Side-chain swaps in a minibinder against a peptidoglycan binding-like domain-containing protein

The target was a peptidoglycan binding-like domain-containing protein from Streptomycetaceae.

Target sequence: MKATGKRAVRNTAMLGAVVAAVAGLTATPAQAQYSYWQACMQEVGSYHYLGWDLPNVTLGKGSGGVCVKELQSDLVQLGLVPSQDVANFVDGDFGDKTYDAVVAYQRKYSDAGGVDGLVGRNTWHGLIARTEFE

Starting binder sequence: LLEEIAEVEAEIRALKAQARQIMRAARASGSPALEHEVLLEVAPIYKEIEELEEELEELEEELREQQ

Computed backbone of the complex, before any changes:
Amino acid sequence: MKATGKRAVRNTAMLGAVVAAVAGLTATPAQAQYSYWQACMQEVGSYHYLGWDLPNVTLGKGSGGVCVKELQSDLVQLGLVPSQDVANFVDGDFGDKTYDAVVAYQRKYSDAGGVDGLVGRNTWHGLIARTEFE
Amino acid sequence: LLEEIAEVEAEIRALKAQARQIMRAARASGSPALEHEVLLEVAPIYKEIEELEEELEELEEELREQQ
């Protein structure tokens, strides 16, 4: 009758540790306007599409920079990056692992003809909408 | 079996919400260094999610085999 506590204990420990970390982050003062998302839009500009401001760039394998870091952060948030890669995934270089994660996104949320590994308007829209509102 | 599936699904949702909250808080700070550092904190959360998703897949396959 005591196997029940295994899952509950693990869940409670994760919640406790994570909540404390989040509280520390939100209590940090001085907030600069240089998040990956904002830095990316400052570099490439933005445009309004389907209710969101989106980066004015198409990313693909070979792309680099802060817009790739924003893409990579969004892919982590959506659970599309193997956990062993998460700590090092946001490196600003659109390589094979980033390509695989983008394709995984496009297959999961497919649009007509949209599995091409390129982060254009529709892929950006889905990523931003899901990481800002869901 | 259905009860266990529901419990695993709820735990996955809770962990995903925690990881997202950590990532969103780092984004709101406006600090790229903090956005990078929280990856170390969320990596183990995603590992646990992966373990639970594997468990969920096994439970769902077991349910499907009961057809």

All structures and binding effects described here were predicted by computation rather than measured.

The first mutant made the swap E41V in the starting binder, which served as the initial baseline. E41, on the binder's second helix, only grazed target A21. With E41V, the binder likely ranked above the baseline, and the swap was kept. V41 also just grazed A21, although a nonpolar side chain may suit that neighbor better than a charge. Elsewhere, binder R27 gained packing against target Y34, S73 and D74 but lost its salt bridge to E132, so the cause need not have been local.

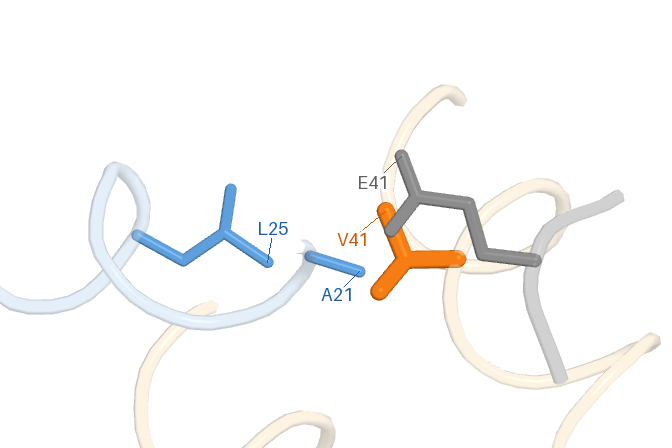
E41V near target A21 and L25, with the old side chain gray, the new one orange and target residues blue. Throughout, dashed lines are the polar contacts of just the one model drawn; the text follows the consensus of the predictions, so the two can differ.

The next mutant was R27A+E48K. Binder R27, on the first helix, formed salt bridges with target E70 and D74, hydrogen-bonded to Q77 and leaned on Y34, S73 and D74. Binder E48 brushed target R10. Swapped into the baseline, the pair was predicted to impair binding severely and was dropped. The binder shifted, with A27 touching only target Y36, and K48 skimming target R10 and N11. Removing a positive charge from an acidic patch was the likeliest cause, though neither swap was tested alone.

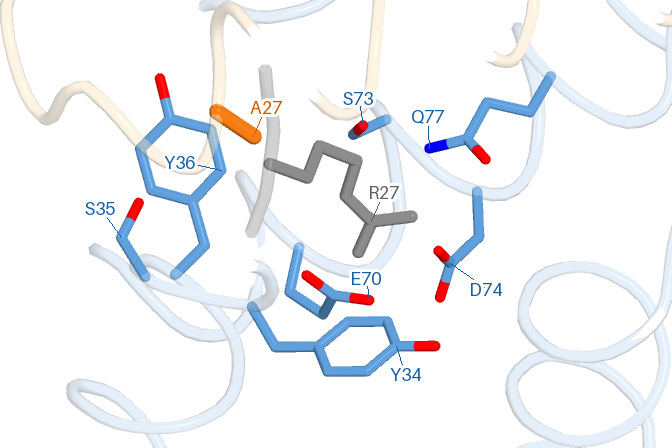
R27A among target Y34, Y36, E70, S73, D74 and Q77.

E4A+R24A+R27I changed three residues of the first helix. Binder E4 grazed target T4, binder R24 lay against target E132 and hydrogen-bonded to its backbone, and binder R27 paired with target E70 and D74. Engineered into the baseline, these swaps greatly loosened predicted binding and were discarded. The mutant could not be placed reliably on the target. Neither alanine nor isoleucine can supply arginine's charge or hydrogen bonds, which probably mattered.

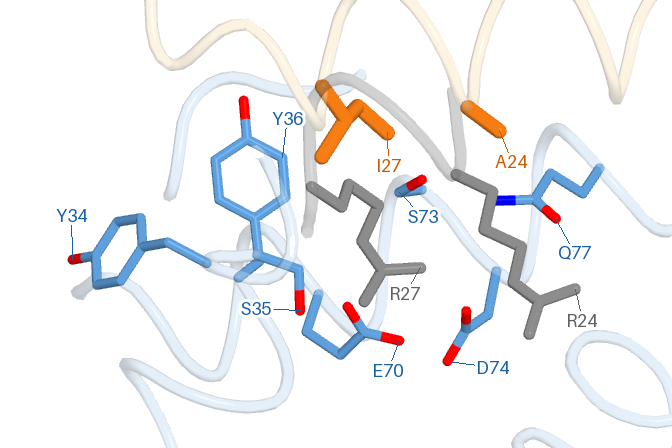
R27I and R24A, shown with target Y34, Y36, E70, D74 and Q77.

K47V+L52V altered two peripheral residues on the second helix, where K47 brushed target S83 and L52 brushed target R10 and N11. This mutant's predicted affinity decreased sharply, so the baseline stood. No dependable binding arrangement emerged, and such faint contacts did not explain the loss. Valine branches close to the backbone and is a poor helix former, so adding two may have unsettled the helix.

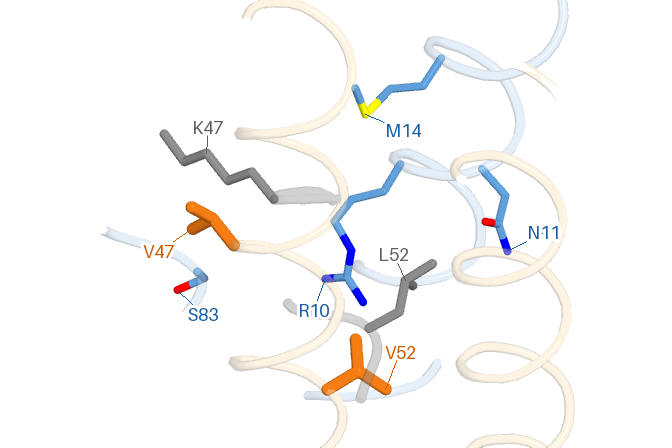
L52V and K47V with target R10, N11, M14 and S83.

In R20G+L39W, binder R20 had only light contact with target Q77, while binder L39 nestled against target V76, V86, A87 and V90. With these swaps, the binder likely ranked far below the baseline, and neither was kept. Its position on the target became uncertain. Tryptophan may have been too large for the hydrophobic patch that leucine fitted, and flexible glycine may have weakened the first helix.

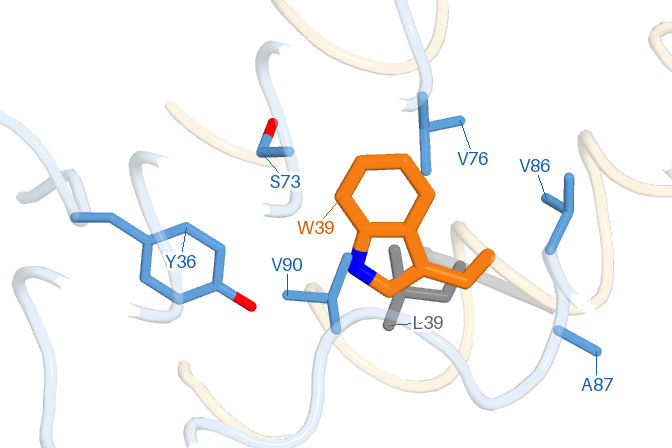
L39W beside target V76, V86, A87 and V90.

The single swap E35Q replaced an acid that hydrogen-bonded to the backbone of target S35. Swapped into the baseline, it made little difference to predicted binding and was not adopted. Binder Q35 rested on target Y36 and hydrogen-bonded to both the Y36 backbone and E70. Meanwhile, binder R27 traded packing for polar contacts with target T131 and E132, so gains and losses may have balanced.

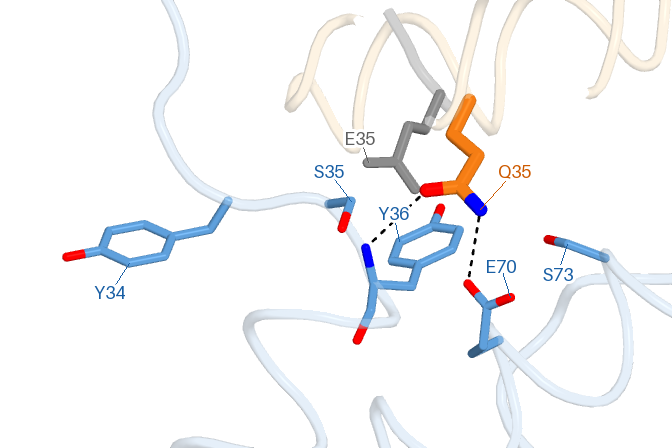
E35Q with target S35, Y36 and E70.

E7A+Y46S paired a binder residue with no steady target contact, E7, with one that had many. Binder Y46 lay against target V76, G79, S83 and V86 and hydrogen-bonded to the backbones of V76 and Q77. Built into the baseline, the pair greatly loosened modelled binding and was rejected. A7 remained out of contact, and S46 reached only target S83. Serine keeps a hydroxyl but lacks the ring that fills the space and carries that group to the target backbone, which probably explained much of the loss.

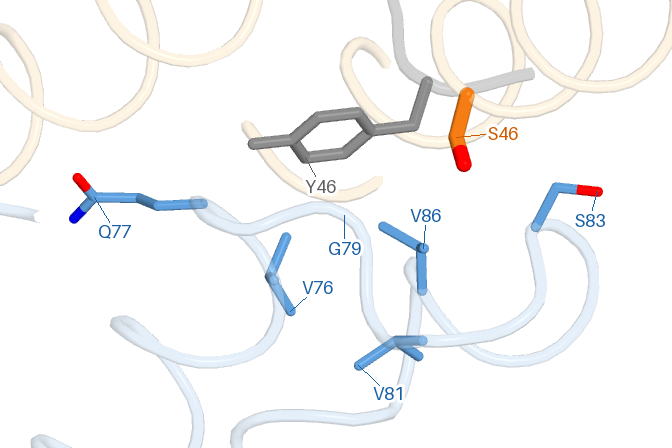
Y46S among target V76, Q77, G79, S83 and V86.

In L15N+P32Q, binder L15 had no lasting contact with the target, and binder P32, near the start of the second helix, rested on target S35. The mutant's computed affinity increased, and it became the baseline. N15 still had no steady partner. Q32 packed against target S35 and Y36, hydrogen-bonded to the Y34 backbone, and used its own backbone to bond with Y36. Glutamine offers reach and hydrogen-bond donors that proline lacks, a plausible advantage, although L15N could also have contributed.

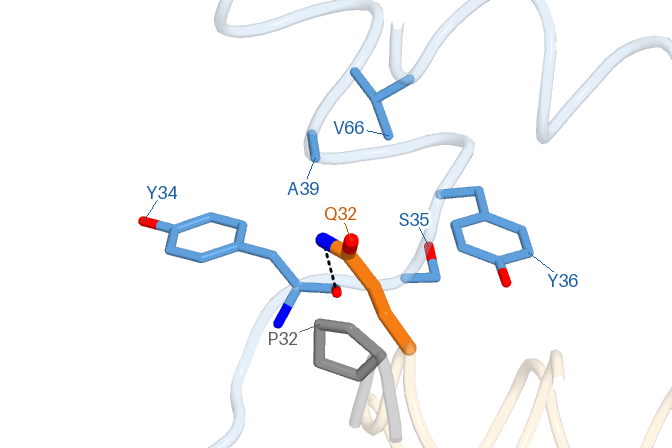
P32Q next to target Y34, S35 and Y36.

H36Q+E37Q changed two neighbors on the second helix. Binder H36 hydrogen-bonded to the backbone of target V90, and binder E37 grazed target L25. With both swaps, the binder likely ranked above the baseline, and both were carried forward. Q36 kept the bond to target V90 and added one to target Y36, while Q37 grazed target T26. Bridging two parts of the target may have helped, even as binder E48 lost a salt bridge to target R10, but the two swaps' effects could not be separated.

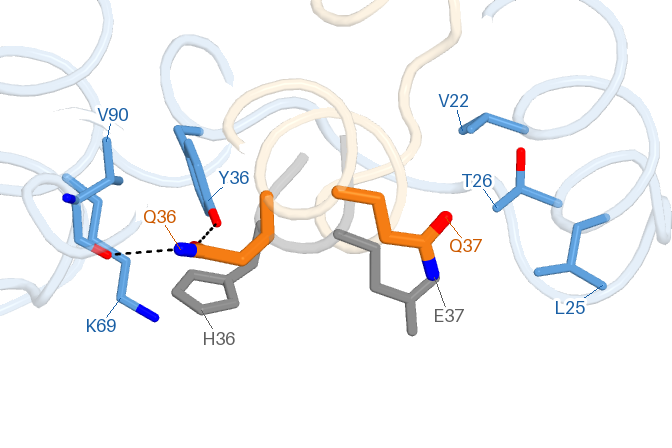
H36Q and E37Q with target L25, T26, Y36 and V90.

Next came E4G+Q32M. Binder E4 had no steady partner, while binder Q32 held target Y34, S35 and Y36 through packing and hydrogen bonds. Swapped into the baseline, the pair left expected binding about the same and was not retained. G4 made no stable contact. M32 lay against target Y34, S35, Y36 and A39, with a backbone-to-backbone hydrogen bond to Y34. Broader packing may have made up for the missing amide.

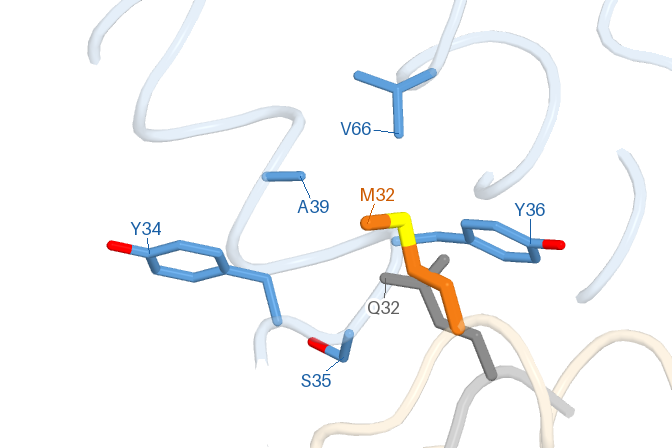
Q32M beside target Y34, S35, Y36 and A39.

M23R+A43K changed one residue on each helix. Binder M23 sat against target S73, V76 and Q77, and binder A43 against target V86. Engineered into the baseline, the swaps were predicted to loosen binding drastically and were set aside. No trustworthy placement was found. Each put a long, charged side chain against a target valine, where crowding or the cost of shedding water could have disrupted the fit.

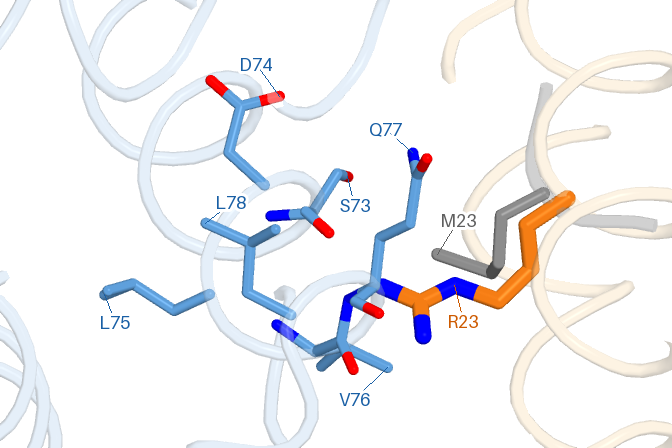
M23R, with the mutant laid onto the earlier design's pose, near target S73, V76 and Q77.

E11D+E35Q+E48H replaced three binder glutamates. E11 and E48 each brushed target R7 and A8. E35 packed against target S35 and Y36 and bonded to the Y36 backbone, while lying near the like charge of target E70. The mutant's predicted affinity increased, making it the new baseline. Q35 kept the packing and hydrogen bond without the repulsion, D11 had no steady contact, and H48 grazed target R7. Relief of that repulsion was a plausible reason. E35Q alone had changed little in an earlier baseline, however, so either the new context or the accompanying swaps probably mattered.

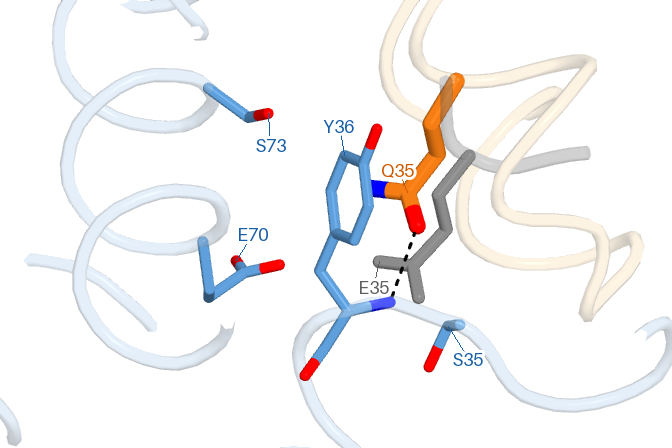
E35Q among target S35, Y36, E70 and S73.

In R24L+I45W, binder R24 had rested on target E132 and hydrogen-bonded to the backbones of T131, E132 and E134, whereas binder I45 had no consistent contact. With these swaps, the binder likely ranked far below the baseline, which stayed in place. The binder shifted, with L24 against target Q77 and E134, and W45 against target L15 and V18. The added packing apparently could not replace arginine's hydrogen bonds to the end of the target chain, though the bulky tryptophan may have shared the blame.

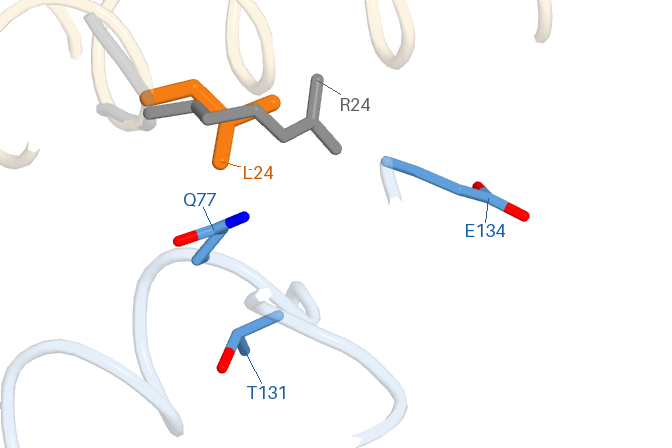
R24L, with the old binder laid onto the new pose, near target Q77, T131 and E134.

H48W enlarged a binder residue that only skimmed target R7. Swapped into the baseline, it did not appreciably alter predicted binding and was left out. W48 lay against target R10 and M14, while binder Q35 lost its packing with target S35. Extra contact with this part of the target seemed to be worth little.

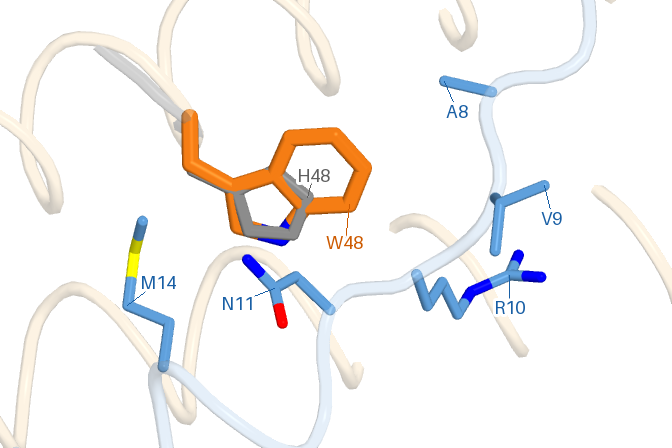
H48W, with the old binder laid onto the new pose, near target R10, N11 and M14.

I45Y placed an aromatic ring where binder I45 had no steady partner. Engineered into the baseline, it preserved modelled binding without improving it and was not kept. Y45 packed against target L15 and V18 and hydrogen-bonded to the backbones of M14 and L15, again suggesting that this region added little. Tolerance of a ring here also hinted that R24L had been the costlier half of R24L+I45W, although tyrosine is smaller than tryptophan.

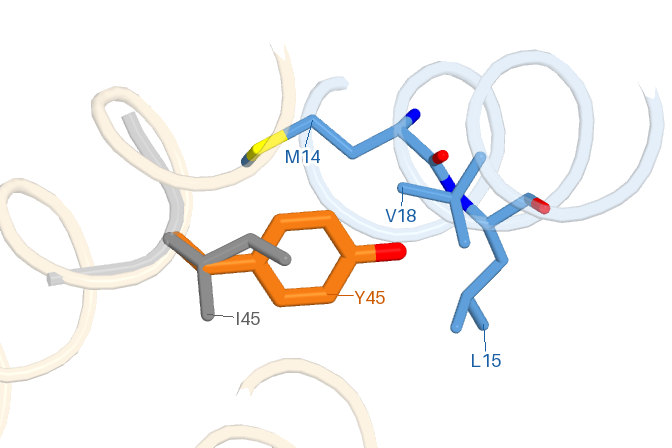
I45Y, with the old binder laid onto the new pose, near target M14, L15 and V18.

Q18V changed a first-helix residue that lightly touched target N11. The mutant's predicted affinity was maintained, and the baseline was unchanged. Binder V18 merely brushed the target's own V18, so one marginal contact appeared to have replaced another.

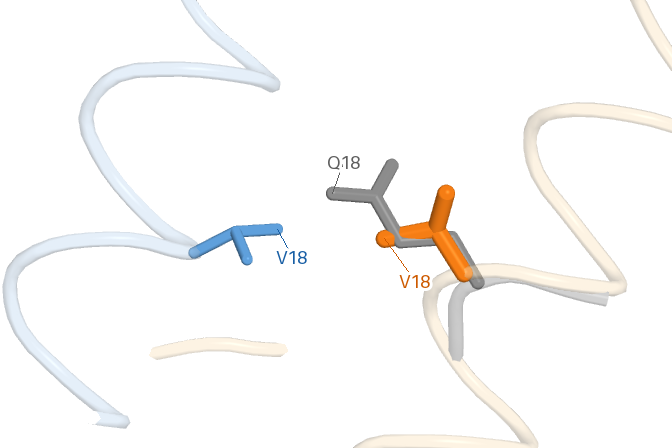
Q18V, with the old binder laid onto the new pose, near target V18.

The best design overall carried E11D+L15N+P32Q+E35Q+H36Q+E37Q+E41V+E48H. It was predicted to bind far better than the starting binder, with a confidently modelled interface.

Final binder sequence: LLEEIAEVEADIRANKAQARQIMRAARASGSQALQQQVLLVVAPIYKHIEELEEELEELEEELREQQ

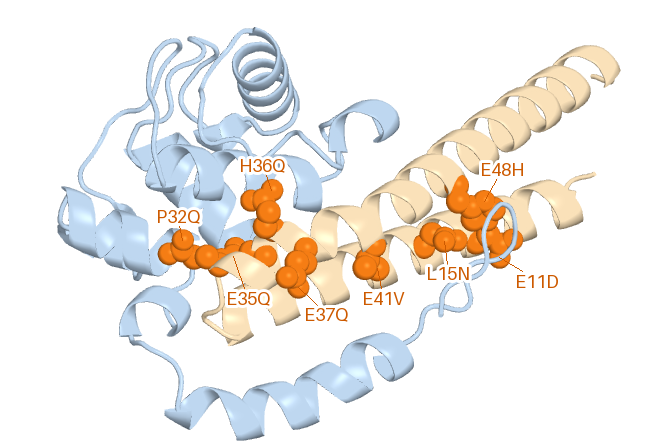
The whole final complex, with the target pale blue, the binder pale orange and side chains that differ from the start as orange spheres.

The predictions favored a binder that kept two arginines on its first helix: R27 for the acidic patch of target E70, D74 and E132, and R24 for the backbone at the end of the target chain. They also favored nonpolar M23, L39 and A43 against the surface around target V76, V86 and V90, with Y46 supplying both a ring for packing and a hydroxyl for the target backbone. The evidence for all these positions came from combined swaps, so their individual shares remained uncertain.

Near target Y34, S35 and Y36, the predictions favored long, uncharged side chains: glutamine at binder positions 32, 35 and 36, with methionine also tolerated at 32. Valine was preferred to glutamate at binder position 41, while new aromatic rings at 45 or 48 brought no gain. The changes to avoid, by these predictions, were removing the two arginines, shortening Y46, putting bulk or charge against the target's valines, and possibly adding poor helix formers at binder positions 20, 47 and 52.